A binder for this site faces a familiar chemical problem: greasy side chains, charged side chains and exposed backbone lie close together, and covering the greasy ones must not strand the polar ones without partners. The target is a bacterial DUF4314 domain-containing protein, and the binder is a nanobody. All structures and binding outcomes here are computed predictions, not measurements.

Target sequence: MTTTIHTGDRIRLLSMPDDPDPIPVGSTGTIEAVTEGPLGQVWVRWDSSRTLALIPGVDRFEVIERGPEPDQPTGATGATGPPPVVVPQAVYEGIDAARNSGLFNMLDLTAIAGLTRQLGFDEAADWLNDRGNRKTYAEGIFRGFEPEGE

Starting nanobody: QVQLQESGGGLVQAGGSLRLSCTVSGRLSSNDALGWFRQAAGKGREFVAAMLWDFDYTYHTDSVKGRFTISKDSAKNTMYLQMNSLKPEDTAVYYCAHSNGYYPLTSRGAYSNWGQGTQVTVSS

Residues are numbered sequentially along each chain, not by an antibody scheme, and belong to the nanobody unless marked as the target's. Each step mutates the incumbent, the best design so far, and is compared with it.

Q: In CDR2, L52 rests against target F142. In CDR3, Y102 lies along target R99, R108 forms a salt bridge with target E32, and G109 grazes target W43. What do L52N, Y102E, R108S and G109N do together?

A: The variant is expected to be a weaker binder, so the starting design stays. In a different pose, E102 gains a salt bridge with target R99, but the other mutated residues make no lasting contact. The new charge pair may not repay the loss of a nonpolar contact and the old salt bridge.

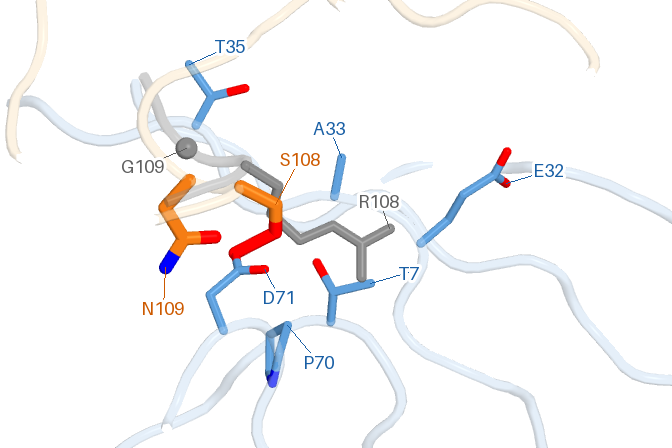
R108S and G109N near target E32, A33 and T35, with old side chains gray, new ones orange and target residues blue. Dashes in these pictures mark polar contacts in a single prediction; only those that persist from model to model count as bonds in the text.

Q: N31 in CDR1 hydrogen-bonds to target N105 and D108, and L52 touches target F142. In CDR3, L105 lies against target I141 and F142, sharing a backbone hydrogen bond with the former, while S112 brushes target T51. How does N31Y, L52Y, L105Q and S112A fare as a set?

A: A much weaker binder is expected, and the set is dropped. The model cannot place it reliably, so new contacts are unknown. Polar glutamine may suit L105's greasy surroundings poorly, but no mutation can be singled out.

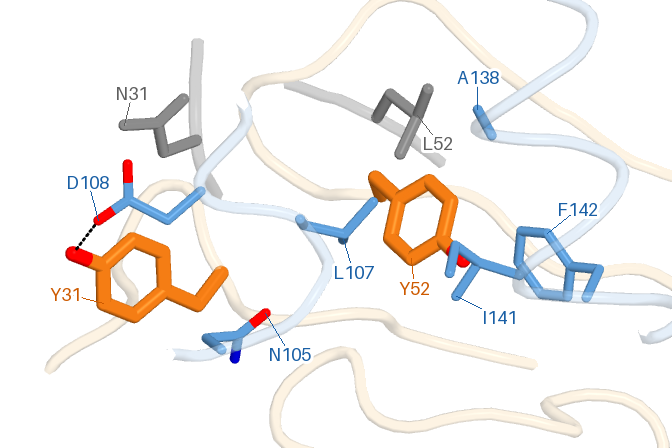
L52Y and N31Y with target N105, D108, I141 and F142.

Q: S107 in CDR3 has no lasting contact with the target. What follows from S107G?

A: Expected binding is about the same, and the incumbent stands. The pose moves, G107 grazes target G75, and N31 loses its hydrogen bond to target D108. The serine side chain seems to contribute little in this setting.

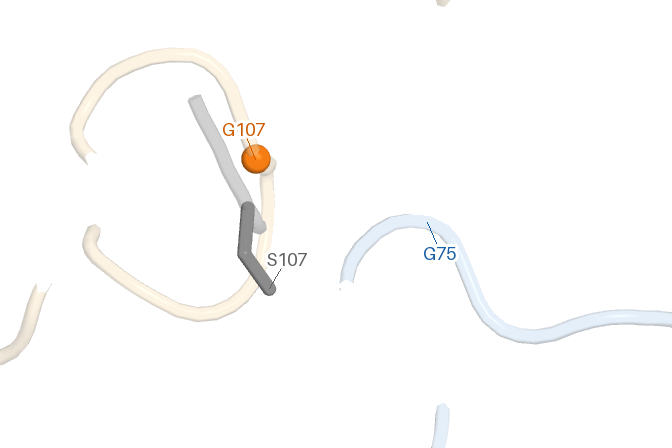
S107G beside target G75.

Q: S112 only skims target T51. What happens with the larger, aromatic side chain of S112F?

A: This is expected to be a weaker binder and is not kept. F112 finds no steady partner. As the pose shifts, N31, F55 and Y59 gain packing on target N105, L109 and E139 respectively, but G101 loses its backbone hydrogen bond with target M106. That bond may be worth more than the added packing.

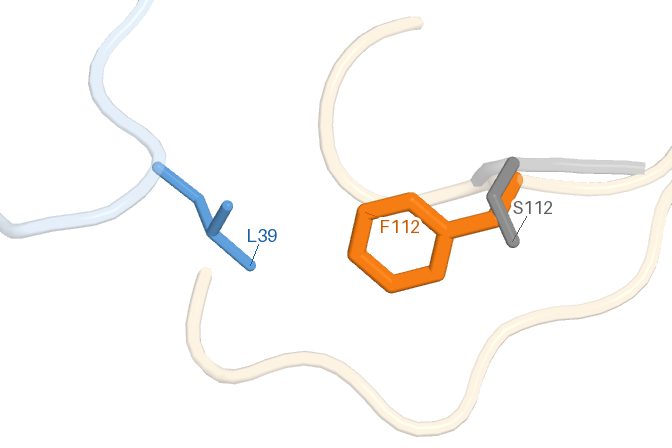
S112F near target L39, with the old binder overlaid on the new pose.

Q: T58 in CDR2 makes slight contact with target F142. What does T58P do?

A: The result is expected to be a stronger binder and becomes the incumbent, so P58 carries forward. The pose shifts, yet proline has no steady target contact, leaving the gain unexplained by contacts. Its ring restricts the backbone and might help position the neighboring Y57 and Y59.

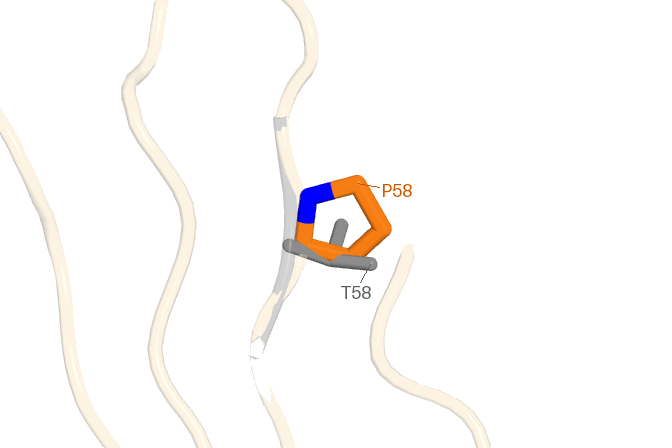
T58P, with the old binder overlaid on the new pose and no target residue close enough to draw.

Q: F55 in CDR2 has no regular partner on the target. How does F55L compare?

A: It is expected to be neither stronger nor weaker to any clear degree, so F55 remains. The pose adjusts, and leucine also makes no lasting contact. Exchanging nonpolar side chains that do not engage the target probably changes little.

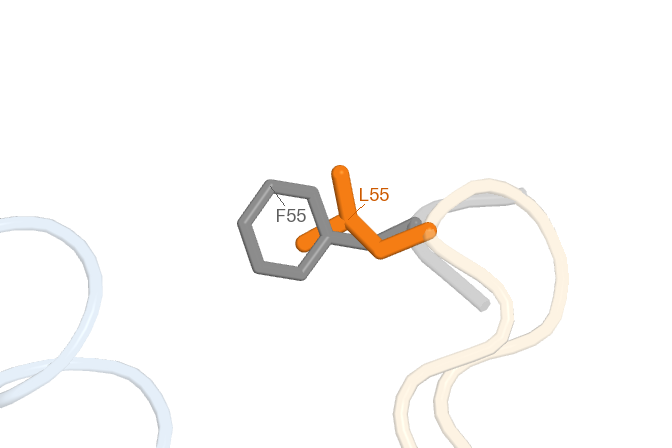
F55L, with the old binder overlaid on the new pose and no target residue within drawing range.

Q: In CDR2, A50 grazes target F142, while Y57 covers target A138, E139 and F142 and hydrogen-bonds to that glutamate. In CDR3, G101 and L105 bond to the backbone of target M106 and I141 respectively. What comes of A50M, Y57N, G101S and L105V?

A: The combination is expected to be a far weaker binder and is discarded. No dependable pose emerges. Asparagine and valine offer less surface for covering target F142, while methionine and serine add bulk where there was little; any of these could contribute.

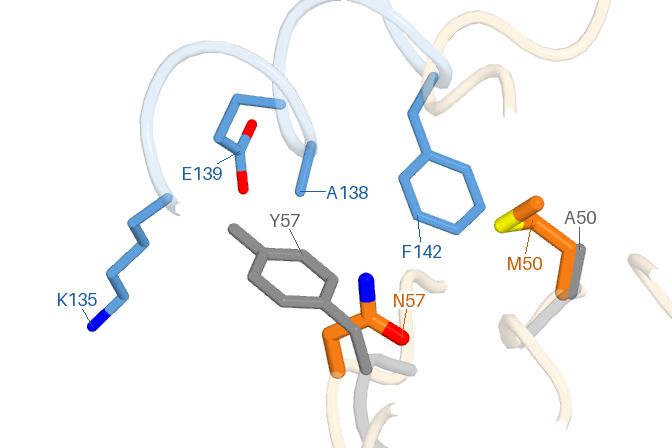
Y57N and A50M overlaid on the earlier pose, with target K135, A138, E139 and F142.

Q: Y103 in CDR3 nestles among target I95, R99, M106, I141, G144 and F145, with a backbone hydrogen bond to target R99. G101 bonds to target M106, P104 lightly touches the same patch as Y103, and R108 now has no steady partner. What about G101N, Y103V, P104G and R108I?

A: The incumbent stays, since this variant is expected to be much weaker as a binder. Its placement is uncertain. Valine cannot fill a tyrosine's space, and replacing proline with glycine loosens a loop, so both are plausible causes.

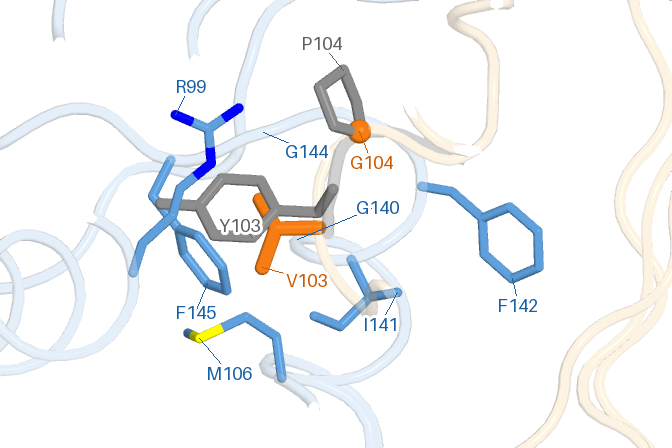
Y103V and P104G overlaid on the earlier pose, with target R99, M106, I141 and F145.

Q: Y59 in CDR2 leans on target F142 and R143, and Y103 occupies its largely nonpolar pocket. S107 has no stable contact, and G109 brushes target Q41. What is the effect of Y59R, Y103F, S107N and G109K?

A: A far weaker binder is expected, with no trustworthy pose, and nothing is retained. R59 would put a positive charge near target R143, which could be unfavorable. Y103F removes only a hydroxyl, but its cost cannot be separated from the rest.

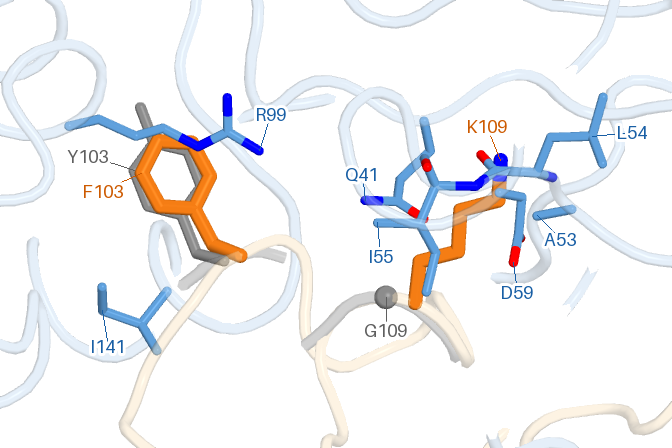
Y103F and G109K overlaid on the earlier pose, with target Q41, I55, R99 and I141.

Q: S107 still lacks a steady partner in the incumbent carrying P58. What does S107G do in this background?

A: Here it is expected to give a weaker binder, and serine stays. The pose shifts, and glycine makes no lasting contact, so the contacts offer no explanation. The same mutation was neutral before, suggesting that its effect depends on the rest of the binder.

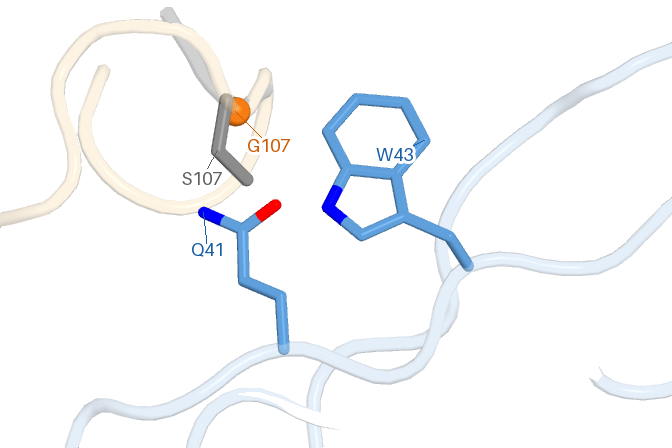
S107G with target Q41 and W43.

Q: L105 sits against target I141 and F142, and T106 in CDR3 hydrogen-bonds to the backbone of target F142. F55 and S107 have no steady contacts. How do F55L, L105G, T106V and S107G fare together?

A: They are expected to make a much weaker binder and are set aside. The complex has no reliable pose. Glycine removes L105's nonpolar side chain, and valine lacks threonine's hydroxyl, so both packing and hydrogen bonding may suffer. S107G was also unfavorable alone on this incumbent.

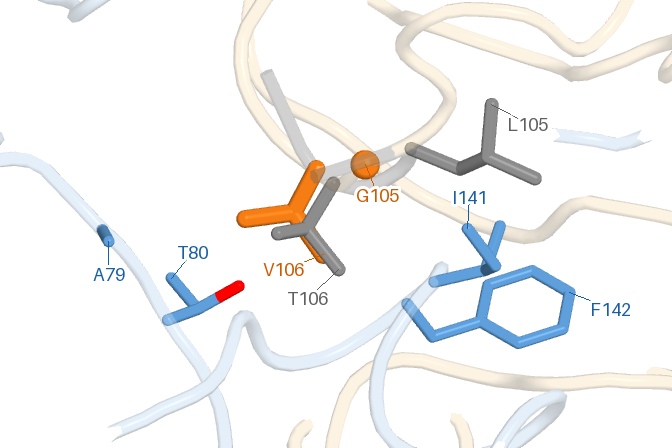
L105G and T106V overlaid on the earlier pose, with target I141 and F142.

Q: Y57 spans target A138, E139 and F142, G101 bonds to target M106, and Y103 fills its pocket with P104 at the edge. What follows from Y57L, G101D, Y103T and P104L?

A: Again the expectation is a far weaker binder without a credible pose, and the incumbent holds. Losing both aromatic rings while placing a charge at position 101 could disrupt the interface in several ways, which this step cannot distinguish.

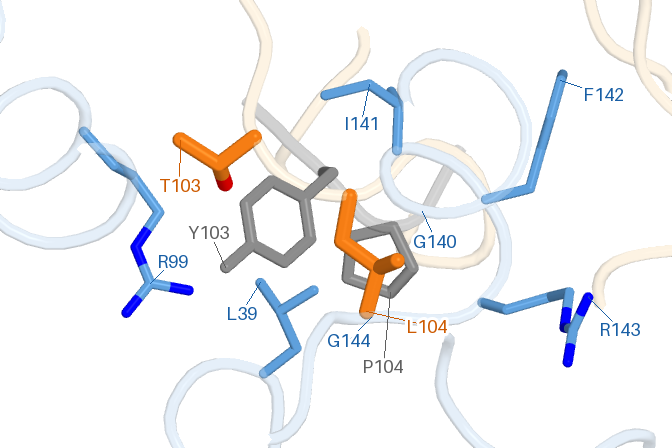
Y103T and P104L with target R99, I141, F142 and R143.

Q: A33 in CDR1 just reaches target L107. Y57 lies over target F142, Y103 lies against target I141 and its neighbors, and S107 has no regular contact. What do A33P, Y57G, Y103F and S107R do?

A: This set is rejected, as it is expected to be a much weaker binder. The model settles on no convincing pose. Removing Y57's whole side chain is a likely contributor, although Y103F is again present and remains untested alone.

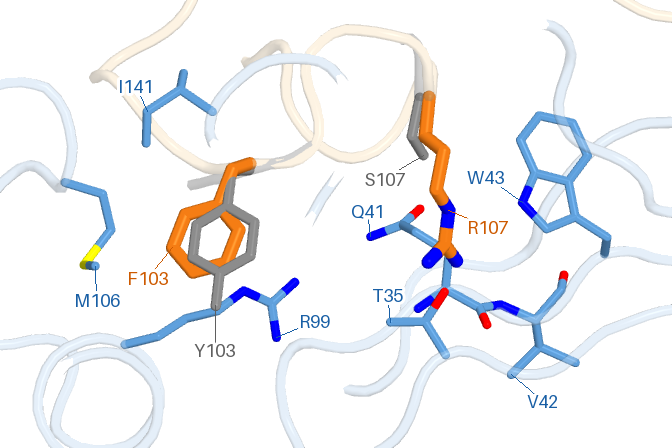
Y103F and S107R overlaid on the earlier pose, with target Q41, W43, R99 and I141.

Q: G101 shares a backbone hydrogen bond with target M106. What happens with G101F alone?

A: This single mutation is expected to yield a far weaker binder, so glycine is kept. In a shifted pose, F101 packs against target W43 and T106 gains packing on target F142. However, the backbone bond to target M106 is gone, N31 loses its hydrogen bond to target D108, and Y103 loses contact with target I95. Glycine probably allows a close approach or backbone shape that side chains hinder, consistent with the unfavorable sets containing serine, asparagine or aspartate here.

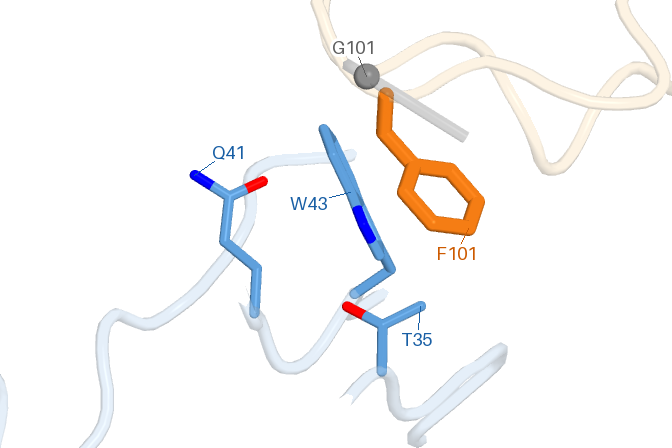
G101F with target T35, Q41 and W43, with the old binder overlaid on the new pose.

Q: R108 has no lasting target contact in the incumbent. What does R108K change?

A: Expected binding strength is essentially unchanged, and arginine remains. Lysine keeps the positive charge and likewise finds no partner, which probably explains the tie.

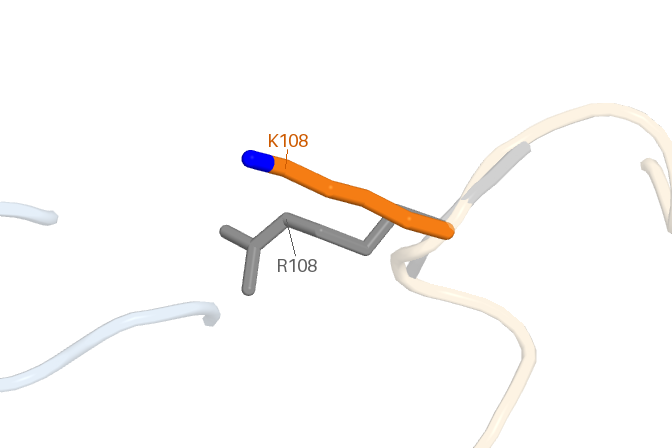
R108K, with the old binder overlaid on the new pose and no target residue near enough to show.

Q: G109 lightly touches target Q41. How does G109Q fare?

A: It is expected to be about as strong a binder as the incumbent and is not adopted. The pose moves and glutamine packs against target I55. There appears to be room for this side chain, but an added contact need not bring a gain.

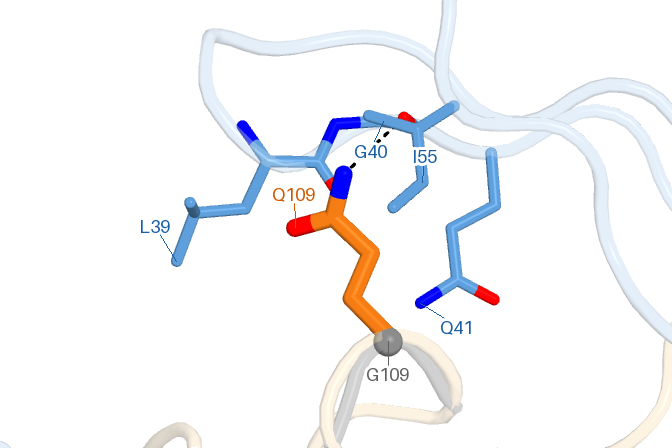
G109Q with target L39, Q41 and I55, with the old binder overlaid on the new pose.

Q: In CDR1, L28 has no steady contact and D32 grazes target L107. Neither D54 in CDR2 nor S107 has a regular partner. What results from L28I, D32Y, D54G and S107G?

A: A stronger binder is expected, and all four mutations enter the incumbent. I28 stays out of steady contact, while Y32, G54 and G107 only brush target L107, R134 and Q41 respectively. With a shift in pose, framework F47 gains packing on target F142, L52 on target I141, and F55 on target L109. The benefit may come from this reseating over nonpolar surface. No one mutation earns the credit, and S107G alone was neutral or unfavorable.

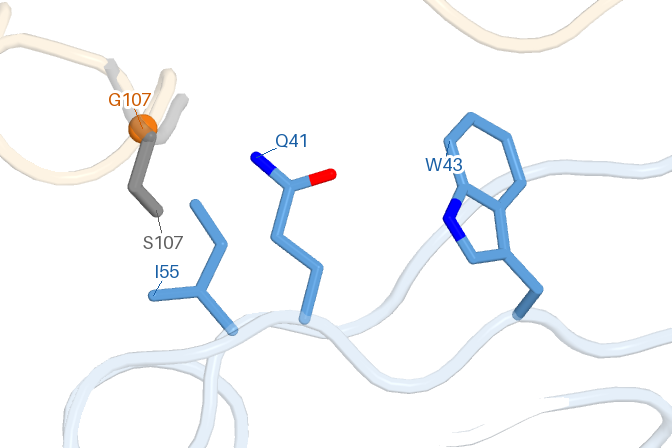
S107G with target Q41, W43 and I55.

That incumbent is the best design overall. It carries L28I, D32Y, D54G, T58P and S107G, has a confidently modelled interface, and is expected to be a much stronger binder than the start.

Final nanobody: QVQLQESGGGLVQAGGSLRLSCTVSGRISSNYALGWFRQAAGKGREFVAAMLWGFDYPYHTDSVKGRFTISKDSAKNTMYLQMNSLKPEDTAVYYCAHSNGYYPLTGRGAYSNWGQGTQVTVSS

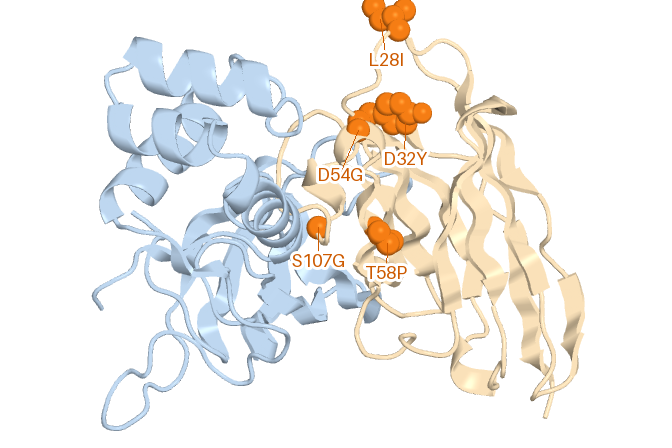
The whole final complex, with the target pale blue, the binder pale orange and side chains that differ from the start as orange spheres.

The predictions favor a binder that surrounds target F142 and its neighbors with nonpolar and aromatic side chains. F47, A50, L52, Y57, Y59 and L105 provide that cover, F55 extends it to target L109, Y137 and A138, and Y103 fills the pocket between target I95, M106, I141 and F145. Evidence for these side chains comes from contacts and grouped mutations, so individual requirements remain uncertain.

They also favor preserving hydrogen bonds to the target's backbone: G101 to target M106, L105 to target I141, and T106 to target F142. Glycine at 101 has the most direct support. Polar groups meet polar partners elsewhere, with N31 at target N105 and D108, Y57 at target E139, and Y102 at target R99. In the final pose, R108 pairs with acidic target D19 and D59, and framework R45 with target D19, though those pairings are not tested by mutation.

The predictions argue against bulk at 101, phenylalanine at 112, and sets of mutations that shrink or add polarity to the central packing residues. They favor keeping that core intact and varying positions around it, as with proline at 58, while judging each change in the background where it will be used.